User: What surface does this 94-residue minibinder cover on its target, the small subunit of molybdopterin converting factor from Streptosporangiales?

Target: MSARPVMLVTFVLPSTLRHWVGDTSEVRVFAVADHRDTQPTLGGALDTLRRTHPSLEQRLRDDYGRIRRHINMFVCGENARRIGGLDCVLPPGAEVYVLPALA

Starting binder: PIQELIKKAFRLMDKFLANPFDVKLQTDHAKAMFELGEALSDVVRTPKQKRLASMVGMNHLKNVVNYDQGDVEKAVKDAKKAKKYLKELEKELN

Predicted structure:
């Protein structure tokens, strides 16, 4: 019997969001995979963030759990929207860069 | 095509590196690099091409964050690394 995979995920924040986390540039959360045969996803990491930093998370996702249109998240240098959005599988030690969308 | 976006990215990277405290040049450079990154995801095929594109993107993201934090020296180093990997990627795309 094995537990669901867990990994430490780091959210790297822009200056406009630091107010919500005490002026630090990073927030770390433990993301838990949905199943023991899967890896944690971006959505799973954001769910943990919602529990630990709800005010910050509300700036990132709307009430329906969707990433807000003015927020881009990057995993391994790619926009998460292009690699599965919330279902994006996170590599070990993932850094998720949170940036405002450029107009 | 992708080659024109790469040329634009190099031109704006070089302008930024020549005047790194000019916020407008960083803004123009960053937009070009994000535009290139979107286009690259449709073009890269081999594992090596994908790894190089990831390195370009990761160093560009570090550039944006470090610049936003006021660390222009780190942002310059990040942009130079992104340029190095983009040169390698360009060779692999030919």
């Amino acid at each position: 019997m094995s537990a669901r995979p867990v990994m430490l995920v780091t959210f790297v924040l822009p200056s406009t969001l630091r107010h919500w986390v005490g002026d630090t540039s990073e927030v770390r959360v433990f993301a838990v995979a949905d199943h023991r045969d899967t890896q944690p996803t971006l959505g799973g990491a954001l769910d943990t963030l919602r529990r630990t930093h709800p005010s910050l998370e509300q700036r990132l996702r709307d009430d329906y759990g969707r990433i807000r249109r003015h927020i881009n998240m990057f995993v391994c240098g790619e926009n998460a929207r292009r690699i599965g959005g919330l279902d994006c599988v996170l590599p070990p030690g993932a850094e998720v860069y949170v940036l405002p969308a450029l107009a | 095509p992708i080659q024109e976006l790469i040329k634009k990215a190099f031109r704006l990277m070089d302008k930024f590196l020549a005047n790194p405290f000019d916020v407008k040049l960083q803004t123009d450079h960053a937009k070009a690099m994000f535009e290139l990154g979107e286009a690259l995801s449709d073009v890269v095929r081999t594992p090596k091409q994908k790894r190089l594109a990831s390195m370009v993107g990761m160093n560009h993201l570090k550039n944006v964050v470090n610049y936003d934090q006021g660390d222009v020296e780190k942002a310059v180093k990040d942009a130079k690394k992104a340029k190095k990997y983009l040169k390698e990627l360009e060779k692999e795309l030919n």

Reply: It covers a largely hydrophobic patch of strands and loops, including target Phe74, Tyr97, Leu99 and Leu102, flanked by the polar Ser15 and Arg82. The binder meets it with helices 2 and 3. All structures and outcomes here are computed predictions, untested by experiment.

User: Does F34V+L61I+Q69V strengthen or weaken the complex?

Reply: It is predicted to weaken it. In the parent sequence, meaning the best design so far, binder Phe34 and Leu61 both rest against target Phe74, while Gln69 grazes target Arg18 and Ser25. The mutant cannot be placed reliably. Poorer hydrophobic fit is plausible, but no single edit can be blamed.

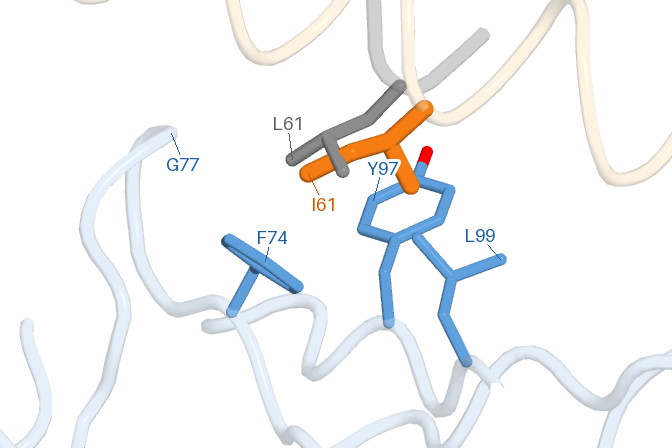
L61I, with the old side chain gray, the new one orange, and target Phe74, Gly77, Tyr97 and Leu99 blue. Only one of the repeated predictions is pictured each time, with dashes for its possible hydrogen bonds; the description keeps to bonds found in a majority of the models.

User: Would you expect S41W+M58T+D68H to destabilise the complex?

Reply: Yes, it is likely destabilised. Binder Ser41 and Asp68 originally hydrogen-bond to target Arg82 and Ser15 respectively, and Met58 lies against target Cys76. Bulky rings might disrupt those polar links, though the mutant's binding geometry is uncertain.

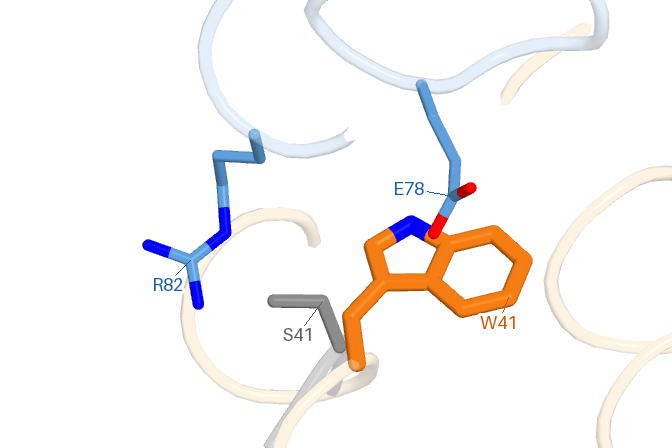
S41W overlaid on the parent's pose, beside target Glu78 and Arg82.

User: Is the binder improved by S41R alone?

Reply: It appears not; predicted binding hardly changes. This helix 2 position trades a hydrogen bond with target Arg82 for a salt bridge to Glu78. Binder Asp42 loses its bridge to target Arg82, and binder Phe34 leaves target Leu99, so gains and losses may cancel.

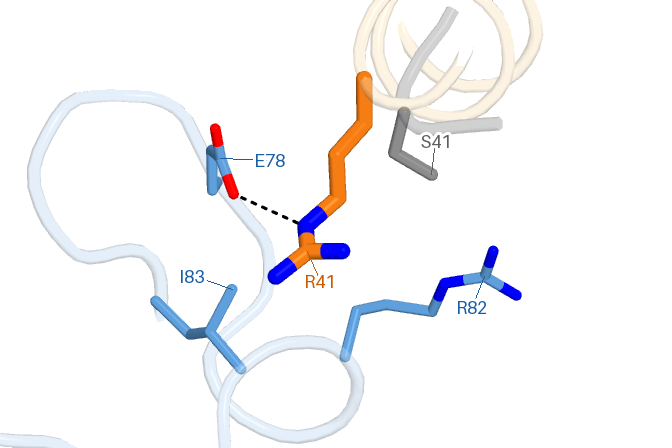
S41R with target Glu78, Arg82 and Ile83.

User: How would you characterise the impact of E38Y on the bound state?

Reply: The modelled bound state is destabilised. Binder Glu38, on helix 2, forms a salt bridge with target Arg82. Neutral tyrosine cannot replace that charge pairing, which may explain the result, although no dependable pose emerges.

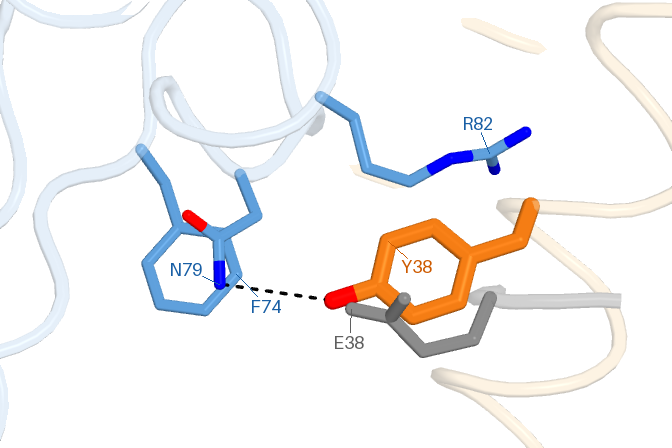
E38Y with target Phe74, Asn79 and Arg82.

User: Does S54R+Q69H strengthen or weaken the complex?

Reply: It strengthens it greatly in the predictions, and this mutant becomes the parent sequence. On binder helix 3, Gln69 only skims the target, whereas His69 settles against target Ser15, Arg18 and Ser25, hydrogen-bonding to Arg18 and the Leu13 backbone. Binder Arg54 leans on target Cys76, replacing serine's hydrogen bond to that backbone, and binder Phe34 loses target Leu99. A polar ring seems well suited to the polar rim, but the two edits share the credit.

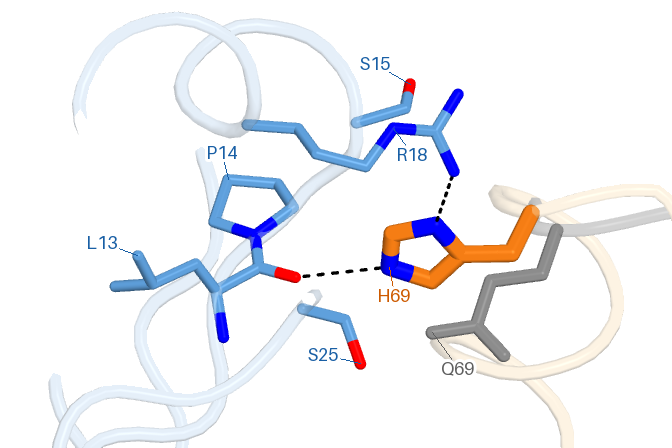
Q69H with target Leu13, Ser15, Arg18 and Ser25.

User: Would you expect A30V+S41D+V65W to destabilise the complex?

Reply: Yes, severe destabilisation is predicted, with no trustworthy pose. Binder Ala30 has no lasting target contact, Ser41 hydrogen-bonds to target Arg82, and Val65 fits against target Val12 and Tyr97. Tryptophan may crowd those strands, though its effect is not isolated.

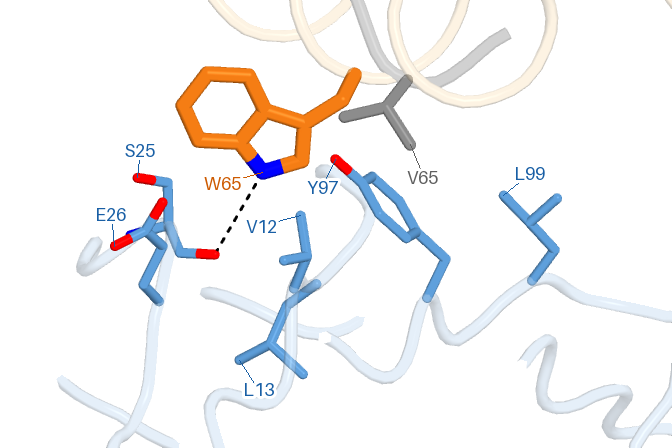
V65W with target Val12, Ser25, Tyr97 and Leu99.

User: Is the binder improved by E38Q+M58G+K62Q?

Reply: It appears not; predicted binding worsens sharply. In the parent sequence, Glu38 has a backbone hydrogen bond with target Arg82, Met58 covers target Cys76 and Gly77, and Lys62 brushes target Tyr97. The mutant's placement is unresolved, but glycine removes that cover and could also loosen helix 3.

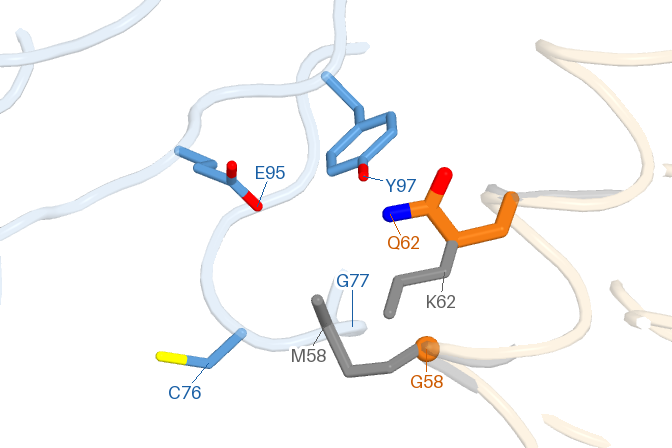
M58G+K62Q overlaid on the parent's pose, with target Cys76, Gly77, Glu95 and Tyr97.

User: What does M58K do to the bound state?

Reply: It is predicted to destabilise it. Binder Met58 lies across the target's Cys76 and Gly77 loop, while lysine scarcely reaches Gly77. Binder Arg54 also loses target Cys76. A charged tip may suit this uncharged spot less well than methionine does.

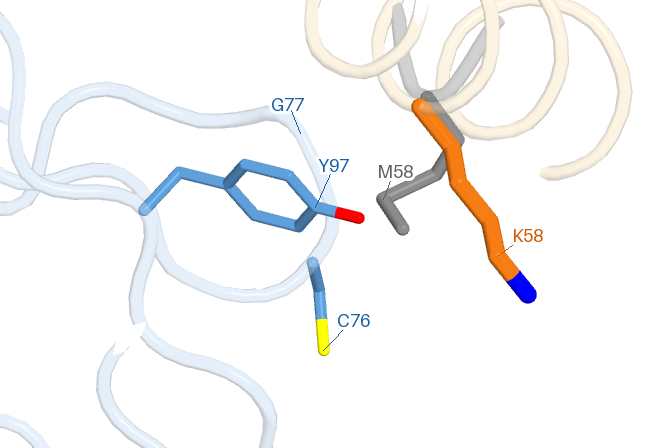
M58K with target Cys76, Gly77 and Tyr97.

User: Does F34M+E38Y+V65F strengthen or weaken the complex?

Reply: It weakens the modelled complex greatly. Yet binder Met34 keeps target Phe74 and Leu102, Tyr38 swaps a backbone hydrogen bond with target Arg82 for hydrogen bonds to Asn72 and Asn79, and binder Phe65 adds target Ser25 to valine's contacts. The contacts do not explain this loss.

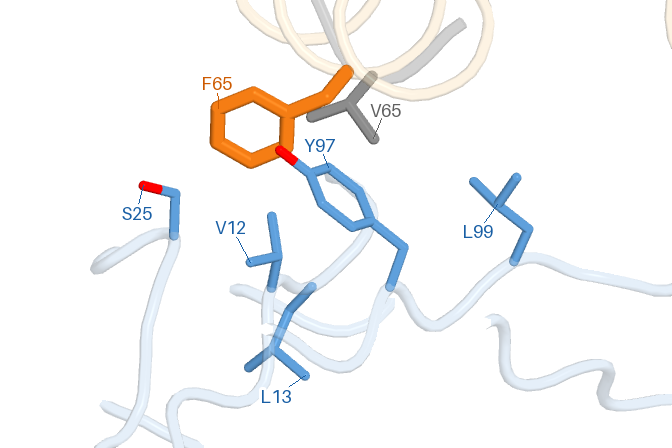
V65F with target Val12, Ser25 and Tyr97.

User: Would you expect A53K+M55Q+K62R to destabilise the complex?

Reply: No, it is predicted to be stabilised, and all three helix 3 edits enter the parent sequence. Binder Lys53 forms a salt bridge to target Glu78, where alanine has no steady contact. Position 55 stays off the interface, and binder Arg62 just brushes target Glu95 as well as Tyr97. The new charge pair is a plausible contributor, though it is not tested alone.

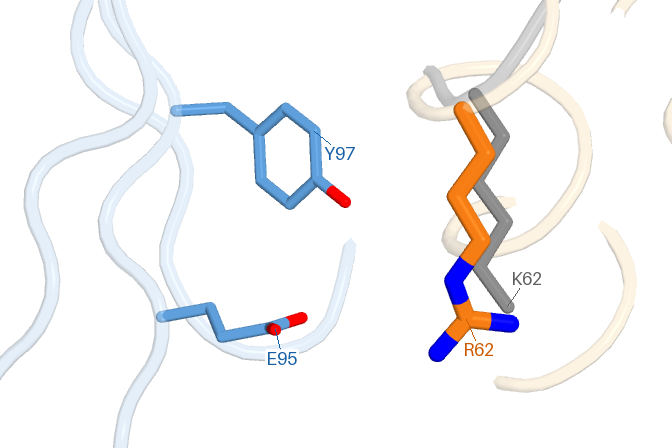
K62R with target Glu95 and Tyr97.

User: Is the binder improved by M58Y?

Reply: It appears not; computed binding worsens. Binder Met58 now touches target Cys76, Gly77 and Tyr97, but tyrosine keeps only Tyr97. Binder Arg54 loses target Cys76 too. Although binder Arg62 gains packing and a hydrogen bond with target Tyr97, that apparently fails to compensate for uncovering the loop.

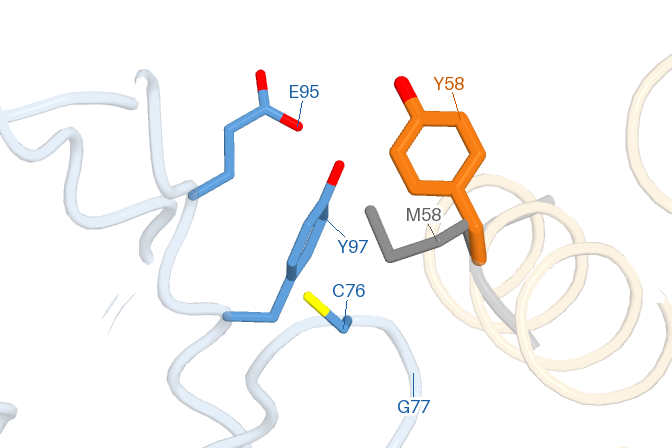
M58Y with target Cys76, Gly77, Glu95 and Tyr97.

User: How would you characterise the impact of L61A on the bound state?

Reply: It is strongly stabilised in the predictions, so Ala61 joins the parent sequence. Alanine on helix 3 keeps leucine's contacts with target Phe74 and Tyr97 but gives up Gly77. On helix 2, binder Lys31 gains target Leu102 and Ala103, and binder Phe34 gains target Asn72. Meanwhile binder Arg54, Val64 and Val65 lose target Cys76, Leu99 and Val12 respectively. Such scattered changes suggest that a smaller central side chain lets the whole binder settle differently.

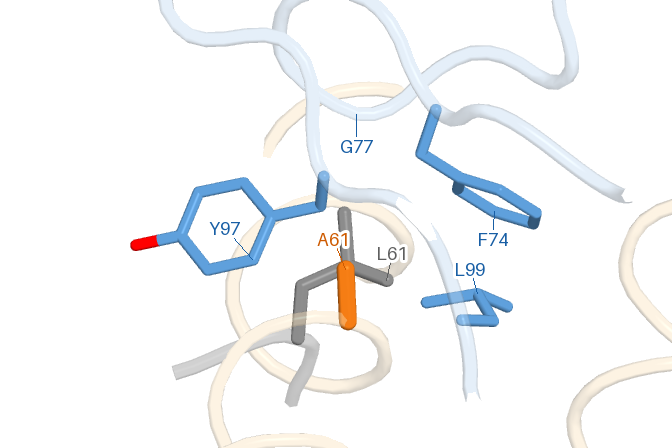
L61A with target Phe74, Gly77, Tyr97 and Leu99.

User: Does R54K+G57E+M58F strengthen or weaken the complex?

Reply: It is expected to weaken it greatly, and no reliable arrangement emerges. Binder Arg54 by now forms a salt bridge with target Glu78, Gly57 skims target Phe74 and Gly77, and Met58 covers the target's Cys76 loop. Glutamate might crowd that close approach, and phenylalanine might fit the loop poorly.

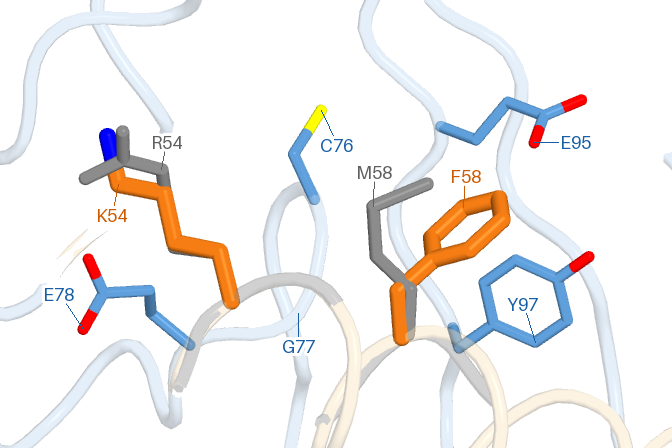
R54K+M58F overlaid on the parent's pose, with target Cys76, Gly77, Glu78 and Tyr97.

User: Would you expect F34D to destabilise the complex?

Reply: Yes, the predicted loss is large. Binder Phe34 nestles among target Asn72, Phe74 and Leu102, whereas aspartate only grazes Leu102. Binder His60 and Ala61 also lose target Phe74, although binder Val64 regains target Leu99. A short, charged side chain probably cannot fill this hydrophobic site and is costly to bury.

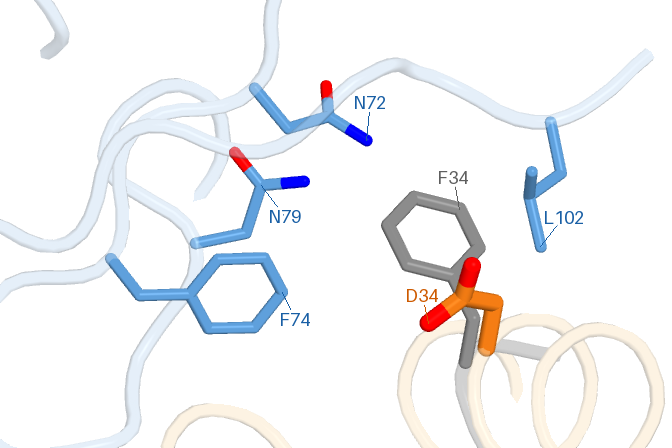
F34D with target Asn72, Phe74, Asn79 and Leu102.

User: Is the binder improved by S41T?

Reply: It appears not; predicted binding is about the same, so Ser41 stays. Both small hydroxyl side chains make only glancing contact with target Arg82 here, and the extra methyl seems to add nothing.

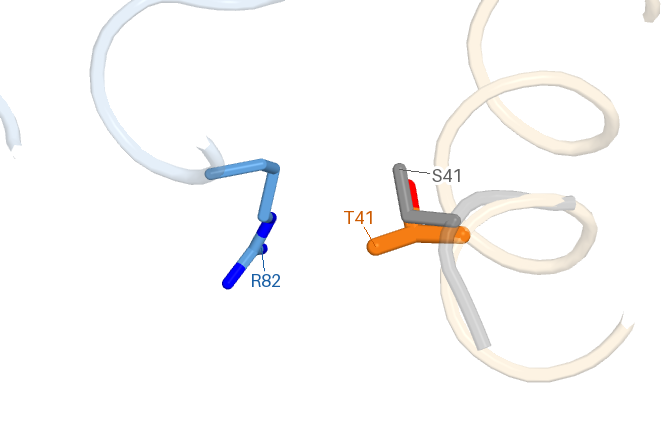
S41T with target Arg82.

User: How does M58K+R62K affect the bound state?

Reply: The modelled bound state is essentially unaltered, and neither edit is kept. Binder Lys58 again gives up methionine's hold on the loop and merely brushes target Gly77, while Lys62 rests on target Tyr97 as arginine does. M58K alone is unfavourable in an earlier parent sequence, so the changed background or the second edit may soften its cost.

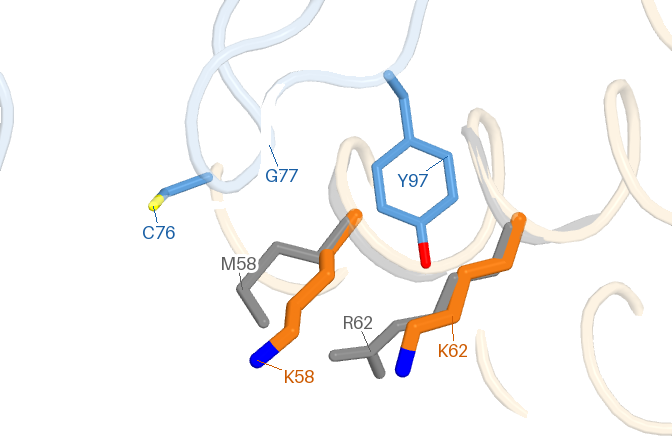
M58K+R62K with target Cys76, Gly77 and Tyr97.

User: Does H69W strengthen or weaken the complex?

Reply: It does neither appreciably in the predictions, so binder His69 stays. Tryptophan keeps the hydrogen bond to the target's Leu13 backbone and spreads onto Pro14, Asp23 and Thr24, but drops the hydrogen bond to Arg18. Binder Asp68 gains a backbone hydrogen bond with target Ser15, while binder Lys31 loses its packing against target Ala103. These trades may balance.

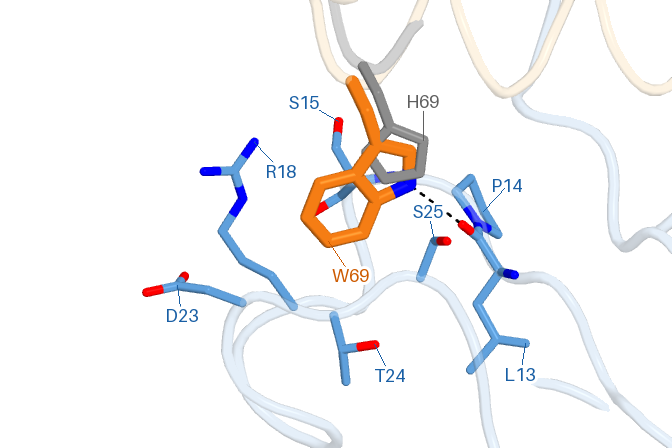
H69W with target Leu13, Pro14, Arg18, Asp23 and Thr24.

User: Would you expect A61I+R62H to destabilise the complex?

Reply: Yes, heavy destabilisation is expected. Binder Ile61 still meets target Phe74 and Tyr97, and His62 keeps Tyr97. However, binder Lys31, Phe34 and Glu38 lose interactions with target Ala103, Asn72 and Asn79 respectively, while binder Val64 regains target Leu99. This partly reverses the changes from L61A, suggesting that bulk at 61 displaces helix 2, although R62H may contribute.

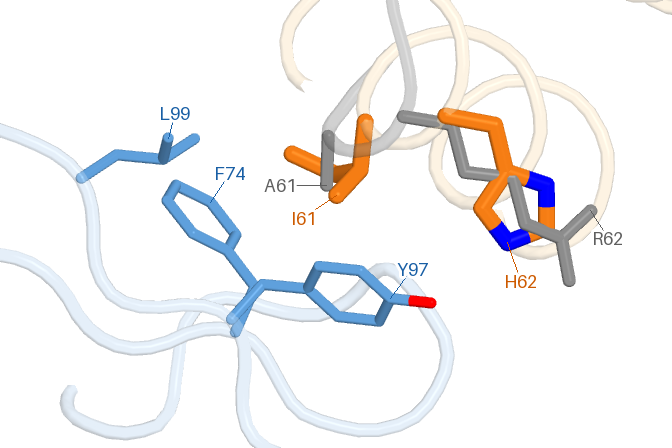
A61I+R62H with target Phe74, Tyr97 and Leu99.

User: Is the binder improved by F34I+V64S?

Reply: It appears not; predicted binding is far worse. Binder Ile34 retains target Leu102 but loses Asn72 and Phe74, and binder Ser64 touches target Leu99 where valine touches Pro100. Binder His60 also leaves target Phe74, and binder Glu38 loses its hydrogen bond to target Asn79. Isoleucine may lack the ring's reach, though V64S could share the blame.

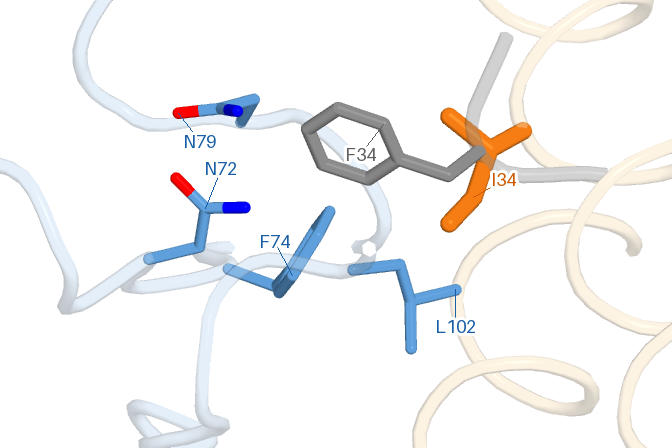
F34I with target Asn72, Phe74, Asn79 and Leu102.

User: Which design comes out best overall?

Reply: The one carrying A53K+S54R+M55Q+L61A+K62R+Q69H. It is predicted to bind far better than the start, with a confidently modelled interface.

Final binder: PIQELIKKAFRLMDKFLANPFDVKLQTDHAKAMFELGEALSDVVRTPKQKRLKRQVGMNHARNVVNYDHGDVEKAVKDAKKAKKYLKELEKELN

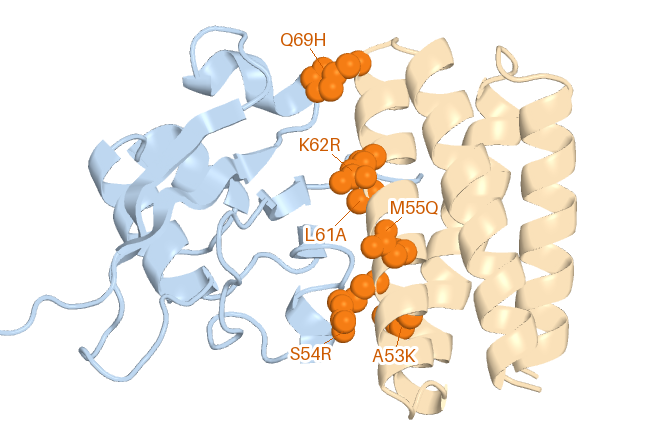
The final complex, with the target pale blue, the binder pale orange, and side chains that differ from the start as orange spheres.

User: So what does this target want from a binder?

Reply: At the centre, the predictions favour phenylalanine at binder position 34, against target Asn72, Phe74 and Leu102, and a small alanine at 61, over target Phe74 and Tyr97. Flexible methionine at 58 suits the target's Cys76 and Gly77 loop. Single edits support each choice. Binder His60, Arg62, Val64 and Val65 complete the packing, and Lys31 hydrogen-bonds to the backbone of target Leu102 and Ala103.

Around the rim, they favour complementary polar groups, though much of that evidence comes from combined edits. Acidic binder Glu38 and Asp42 pair with target Arg82, and basic binder Lys53 and Arg54 pair with target Glu78. Binder Asp68 hydrogen-bonds to target Ser15, and a ring that donates a hydrogen bond, histidine or tryptophan, serves at 69. Position 41 tolerates arginine or threonine without benefit.

The predictions argue against aspartate at 34, tyrosine at 38 or 58, and bulk at 61. Large aromatics at 65 are suspect too, but appear only alongside other edits. Overall, they favour a close fit around target Phe74 over simply adding larger side chains.